Client: The target is a membrane-binding protein from Alphaproteobacteria: MNRLTPILLTTLLCLTSSIALGETVSTSDLEKRSGIIYKKKSNIPFTGSVKGSSVDGYFFKKTYKNGQVAGPYESYHKNGQLWFRGSFKNGKYEGRWESYYSDGRLNHQYTGTYKNGEKISD

The starting nanobody, numbered sequentially, is: QVQLVESGGGSVQAGGSLRLSCAASGTTFLIETMGWFRQAPGKEREGVAALNAYSGTTYYADSVKGRFTVSLDNAKNTVYLQMNSLKPEDTALYYCAASDVPVFRNFWERPFPYWGQGTQVTVSA

Predicted complex (target, then binder):
């Protein structure tokens, strides 16, 4: 301890920040308590991403901030084709979203720019 | 993983009522939307009703507005479809579906990744 240099402390701080910002877990690692998402056995609301899937090949990655849905989202049809890509803010669609049918055609109904959960332009 | 099990289907005369149930299990915290779809023989599957679990907002196909009501029991992770004033045209296999994202109006154009096996509803003249 007394022989650790400032450089090692800086490295540890960077690693800690990286872990807090980029953590990706599976759905079995999370639980909901009083409406907030936590890692099991943690009292700190979860910040990070979860990967989940279905047995038929549907796959998604969803981001939480302080136990609420916020940040990047992507999901894929069971055939591997991109389904949805965009971001959430406070649990609502926000910013640019893309959506596709399983055959790769653009889903014009859901593709567009969103504000506070509502589509405001194509 | 999310599993959905429907129940409550059956046969009824026109003008009658049925209540469908769909119990969700597994990682249910992922569910943002639950919905009902139906498919009659020889026809494409169509959206019937949907409910965004967090906001409580509901959506209905025009053909069922005023007759069907979707609701959610959060304690049981169960969504219901109350079907009143049933018509022979309502005869179909009814599916429960769920999504990990919210939906809008035109919910039938938003694909749902989780599906039940379906329950038959038959309405005789």
């Amino acid at each position: 301890m007394n022989r650790l240099t400032p450089i090692l402390l800086t490295t540890l701080l960077c690693l800690t920040s990286s872990i807090a910002l980029g953590e990706t877990v599976s759905t079995s690692d999370l639980e909901k308590r009083s409406g907030i998402i936590y890692k099991k056995k943690s009292n700190i609301p979860f910040t990070g991403s979860v990967k989940g899937s279905s047995v038929d090949g549907y796959f998604f990655k969803k981001t939480y901030k302080n136990g609420q849905v916020a940040g990047p989202y992507e999901s894929y049809h069971k055939n591997g084709q991109l389904w949805f890509r965009g971001s959430f803010k406070n649990g609502k669609y926000e910013g640019r979203w893309e959506s596709y049918y399983s055959d790769g055609r653009l889903n014009h109904q859901y593709t567009g720019t969103y504000k506070n959960g509502e589509k405001i332009s194509d | 993983q999310v599993q959905l099990v429907e129940s409550g289907g059956g046969s009824v005369q026109a003008g009658g009522s049925l209540r469908l149930s769909c119990a969700a299990s597994g990682t249910t915290f992922l569910i943002e939307t639950m919905g009902w779809f139906r498919q009659a023989p020889g026809k494409e599957r169509e959206g019937v009703a949907a409910l965004n679990a967090y906001s409580g907002t509901t959506y209905y196909a025009d053909s069922v507005k005023g007759r069907f009501t979707v609701s959610l029991d959060n304690a049981k992770n169960t969504v219901y479809l109350q079907m009143n004033s049933l018509k022979p045209e309502d005869t179909a296999l009814y599916y429960c579906a769920a999504s990990d994202v919210p939906v809008f109006r035109n919910f039938w154009e938003r694909p749902f990744p989780y599906w039940g096996q379906g329950t038959q509803v038959t309405v005789s003249a």

Consultant: All structures and binding changes here are computed predictions, not measurements.

Client: What happens with Ala53Thr and Asp100His in the nanobody?

Consultant: This variant is far inferior to the start by the score. No reliable binding pose emerges. Ala53 in CDR2 has no stable contact to lose, whereas Asp100 in CDR3 hydrogen-bonds to target Tyr58, Tyr73 and Lys62, making its replacement the likelier cause.

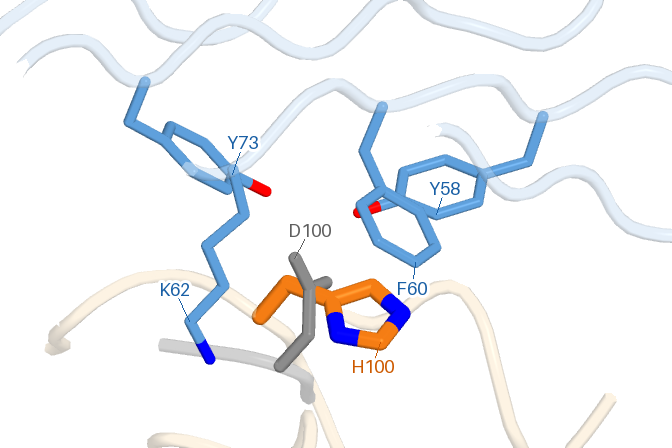
Asp100His beside target Tyr58, Phe60, Lys62 and Tyr73, with the old side chain gray, the new orange and target residues blue. Dashes in these pictures mark polar contacts in a single prediction; only those that persist from model to model count as bonds in the text.

Client: And Asp100His with Arg110Leu and Pro113Phe, all in CDR3?

Consultant: By the score, it is much inferior. His100 rests against target Phe60 and Tyr73 without the aspartate's hydrogen bonds, and Leu110 loses target Phe84. Phe113 adds contact with target Ser54, but that apparently cannot compensate.

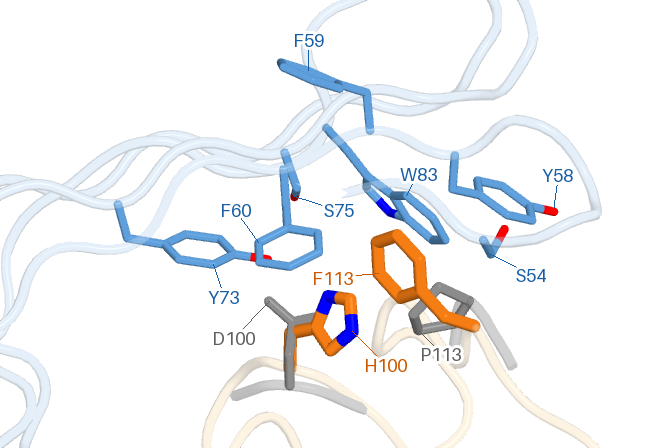
Asp100His and Pro113Phe near target Tyr58, Phe60, Tyr73 and Trp83.

Client: What about Glu32Gln, Pro102Tyr and Arg105Leu?

Consultant: The result is far inferior, with no dependable pose. Glutamine lacks the charge for CDR1 Glu32's salt bridge to target Lys62, and tyrosine may not fit where compact Pro102 meets target Phe88 and Tyr93. Arg105 has no lasting contact to lose.

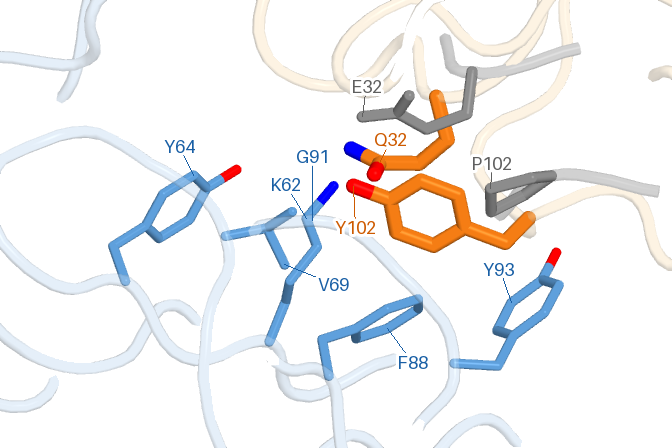
Pro102Tyr and Glu32Gln near target Lys62, Phe88 and Tyr93.

Client: How do Phe29Tyr, Asn106Gln and Arg110Met fare?

Consultant: They are superior by the score, and this variant replaces the start as the reference. In CDR1, Tyr29 keeps the ring's packing against target Leu30, Lys32 and Ile37 and adds a hydrogen bond to the target's Thr27 backbone. Gln106 only grazes the target, while Met110 keeps target Tyr110 but loses Phe84. The nanobody's Glu109 also gains hydrogen bonds to target Tyr101 and Asn107. The new hydrogen bonds may explain the gain, though no substitution is isolated.

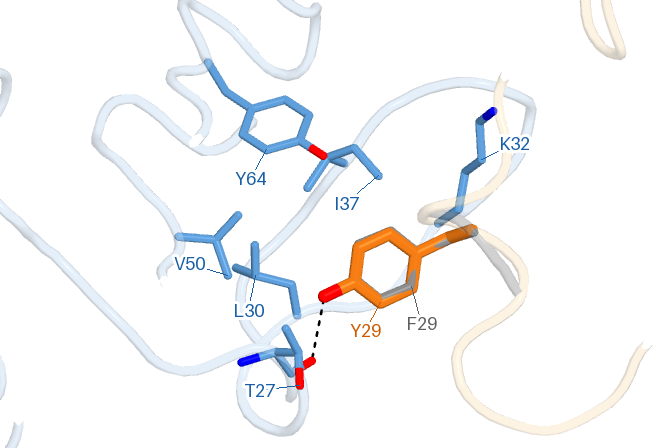
Phe29Tyr among target Thr27, Leu30, Lys32 and Ile37.

Client: What do Val101Tyr, Pro102Ser and Glu109Thr do in CDR3?

Consultant: They leave it far inferior to the reference. Val101 nestles among target Tyr73, Phe84, Phe88 and Tyr93, but the bulkier tyrosine keeps only Phe84. Ser102 retains the backbone bond to target Tyr93 without proline's packing. Thr109 trades hydrogen bonds with target Tyr101 and Asn107 for ones with Gln109 and Tyr110. Lost nonpolar packing is a plausible cost.

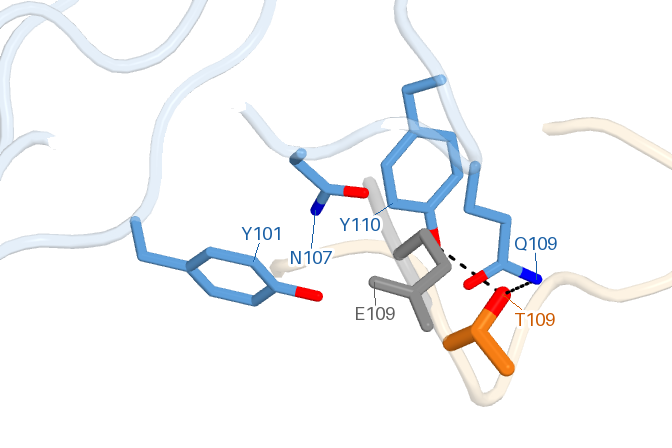
Glu109Thr near target Tyr101, Asn107, Gln109 and Tyr110.

Client: And Thr27Glu, Tyr29Ser and Asp100Ser?

Consultant: The score rates this much inferior, and the pose is unresolved. Glutamate puts a charge where CDR1 touches the target's Thr27, while the serines remove Tyr29's ring and Asp100's carboxylate. Weakening both loops together may be too much.

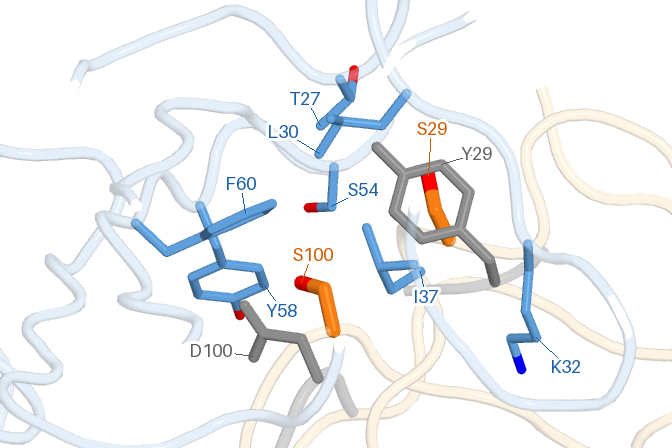
Tyr29Ser and Asp100Ser near target Leu30, Ile37, Tyr58 and Phe60.

Client: Suppose Tyr29Ser comes with Phe104Leu and Pro113Phe?

Consultant: That variant is inferior by the score. Ser29 lies against target Glu31 and Lys32, giving up Leu30, Ile37 and the bond to Thr27, and the nanobody's Glu32 loses its salt bridge. In CDR3, Leu104 exchanges target Tyr114 for Tyr93, and Phe113 reaches beyond target Tyr58 to Phe59, Phe60 and Ser75. The CDR1 losses seem to outweigh that added packing.

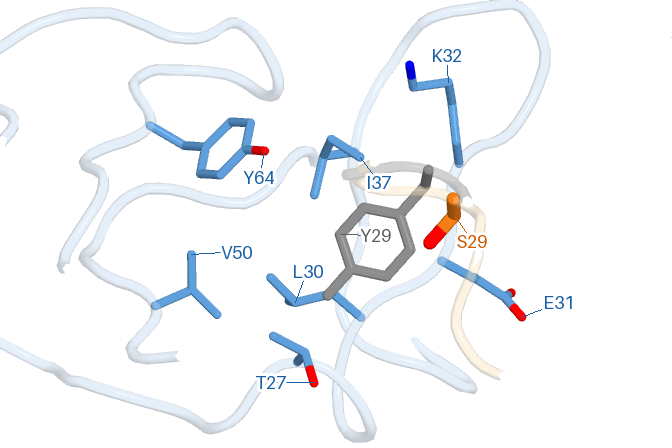
Tyr29Ser beside target Thr27, Leu30, Glu31, Lys32 and Ile37.

Client: What about Tyr29Asn, Asn52Asp and Val101Glu?

Consultant: It comes out far inferior. Asn29 hydrogen-bonds to the target backbone but loses the ring's packing, and position 52 in CDR2 stays out of steady contact. Glu101 bonds to target Tyr73 and Tyr93, while the nanobody's Asp100 and Pro102 lose their respective bonds to those residues. A charge probably suits this aromatic patch poorly.

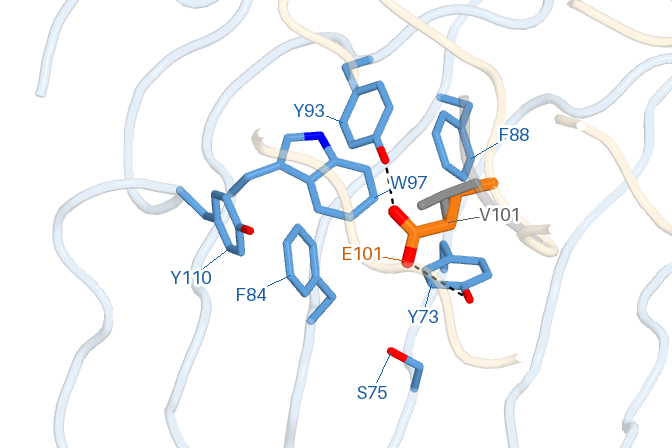
Val101Glu among target Tyr73, Phe84, Phe88 and Tyr93.

Client: And Phe104Leu with Pro113Phe alone?

Consultant: By the score this pair is superior, so it joins the reference. Leu104 gives up target Tyr114, keeps Tyr110 and gains Phe84 and Tyr93. Where proline touches only target Tyr58, Phe113 also covers Phe60, Ser75 and Trp83. The nanobody's backbone at 105 and 106 now bonds to target Tyr110, although Asp100 loses its bond to target Tyr58. Fuller coverage of the aromatic surface probably helps. The earlier variant carrying this pair differs only by Tyr29Ser, which singles out that substitution as costly.

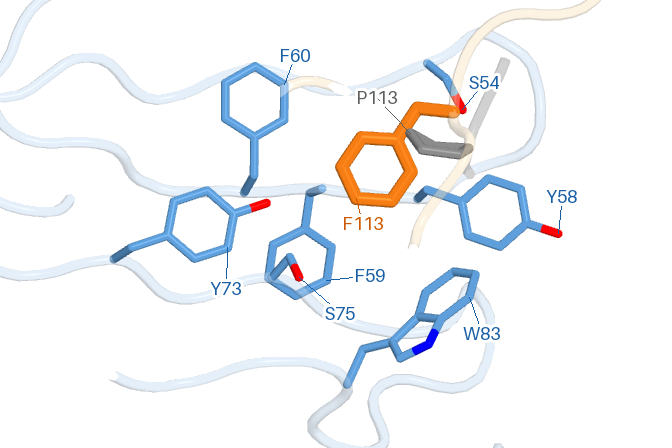
Pro113Phe near target Tyr58, Phe60, Ser75 and Trp83.

Client: How do Tyr29Ala and Leu30Asp compare?

Consultant: They are inferior to the new reference. Ala29 touches target Leu30 and Glu31 but loses Lys32, Ile37 and the bond to Thr27. Asp30 keeps leucine's contacts with target Thr27 and Phe60 and adds a backbone bond to Lys62, yet Glu32's salt bridge disappears. Without the ring, CDR1 seems to sit differently.

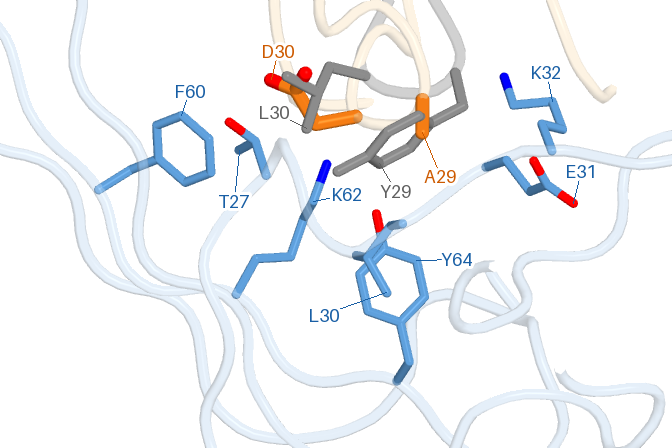
Tyr29Ala and Leu30Asp near target Thr27, Leu30, Phe60 and Lys62.

Client: And Tyr29Ala with Asp100His and Gln106Asn?

Consultant: Here the score is far inferior. Ala29 touches only target Glu31, His100 loses target Tyr73, and Asn106 drops the backbone bond to target Tyr110. Glu32's salt bridge goes too, so the cost is probably spread over both loops.

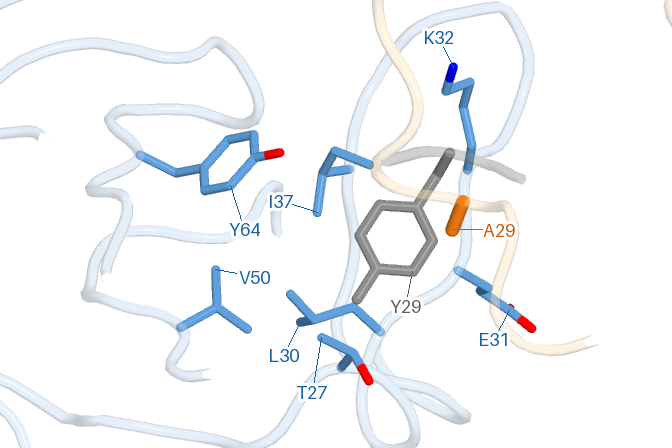
Tyr29Ala beside target Thr27, Leu30, Glu31, Lys32 and Ile37.

Client: What follows from Leu30Asp, Trp108Gly and Met110Leu?

Consultant: A much inferior variant by the score. Asp30 pairs with target Lys62 as Glu32 lets go, and Leu110 merely brushes target Tyr110, which methionine packs against. Trp108 has no stable target contact, so any cost of glycine may come from loosening CDR3, which the contacts cannot establish.

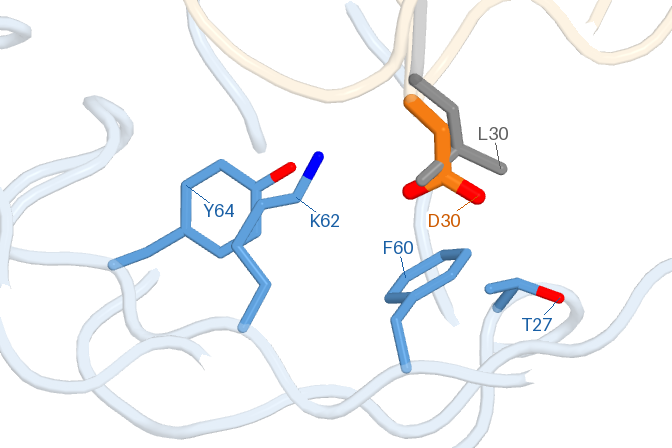
Leu30Asp near target Thr27, Phe60, Lys62 and Tyr64.

Client: What about Glu32Asp, Asp100Asn and Phe113His?

Consultant: Together they are far inferior, and no trustworthy pose forms. Each looks conservative, but Asp32 has less reach toward target Lys62, Asn100 lacks the charge near target Tyr73, and His113 is more polar against target Phe60 and Trp83. Their effects cannot be separated.

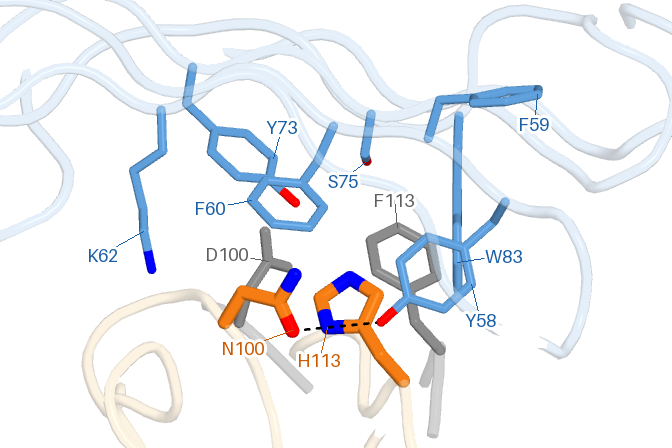
Phe113His and Asp100Asn near target Tyr58, Phe60, Lys62, Tyr73 and Trp83.

Client: And Tyr29Ala with Ala53Thr?

Consultant: The score puts it far below the reference, a much inferior result. Thr53 gains a hydrogen bond to target Lys32, as does Ala29's backbone. However, the tyrosine's packing is gone, and Val101 and Leu104 both lose target Phe84. The new polar contacts appear to be poor compensation.

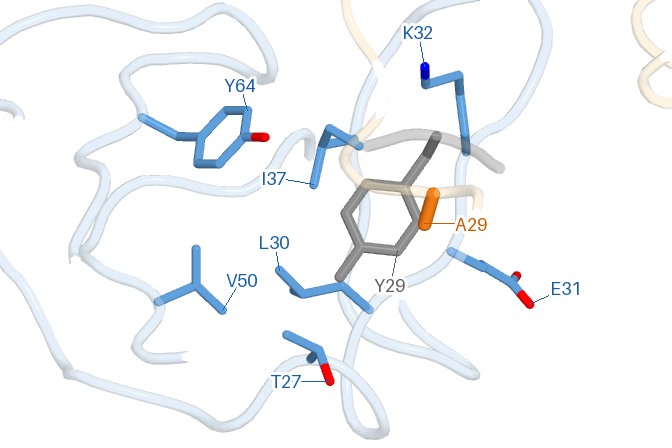
Tyr29Ala near target Leu30, Glu31, Lys32 and Ile37.

Client: How about Leu30Asp with Asp100His?

Consultant: That is far inferior by the score. Asp30 takes over the salt bridge to target Lys62 from Glu32 and sheds leucine's packing on target Thr27 and Phe60. Val101 and Leu104 again lose target Phe84. His100 keeps the aspartate's contacts, so these do not explain any cost at that position.

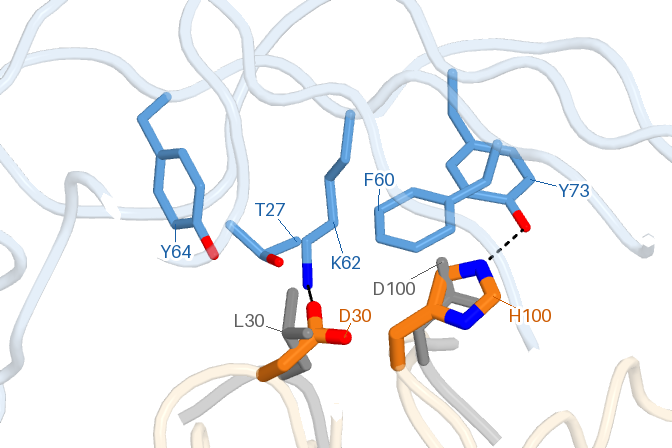
Asp100His and Leu30Asp near target Thr27, Phe60, Lys62 and Tyr73.

Client: Which design is best overall?

Consultant: The one carrying Phe29Tyr, Phe104Leu, Asn106Gln, Arg110Met and Pro113Phe. It is far superior to the start by the score, with a confidently predicted interface: QVQLVESGGGSVQAGGSLRLSCAASGTTYLIETMGWFRQAPGKEREGVAALNAYSGTTYYADSVKGRFTVSLDNAKNTVYLQMNSLKPEDTALYYCAASDVPVLRQFWEMPFFYWGQGTQVTVSA

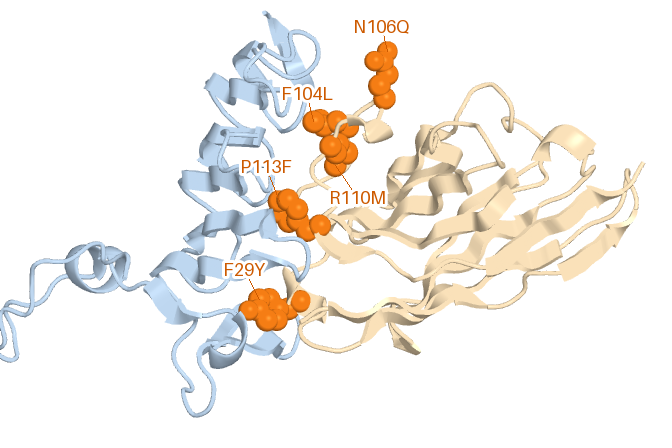
The final complex, with the target pale blue, the nanobody pale orange and side chains that differ from the start as orange spheres.

Client: What does this target want from a binder?

Consultant: The predictions favor nonpolar coverage of its aromatic strands, supported by well-placed polar bonds. In CDR1, that means an aromatic ring at 29, preferably tyrosine, against target Leu30, Lys32 and Ile37, with Leu30 on target Phe60 and Glu32 paired with target Lys62.

In CDR3, they favor Asp100 bonding to target Tyr73, compact Val101 and Pro102 against target Phe88 and Tyr93, and Leu104 and Met110 on target Tyr110. Glu109 reaches target Tyr101 and Asn107, while Phe113 spans target Tyr58, Phe60 and Trp83.

They disfavor small side chains at 29, aspartate at 30, bulk or charge at 101, and histidine, serine or asparagine at 100. Apart from Tyr29Ser, these preferences are inferred from substitutions made together.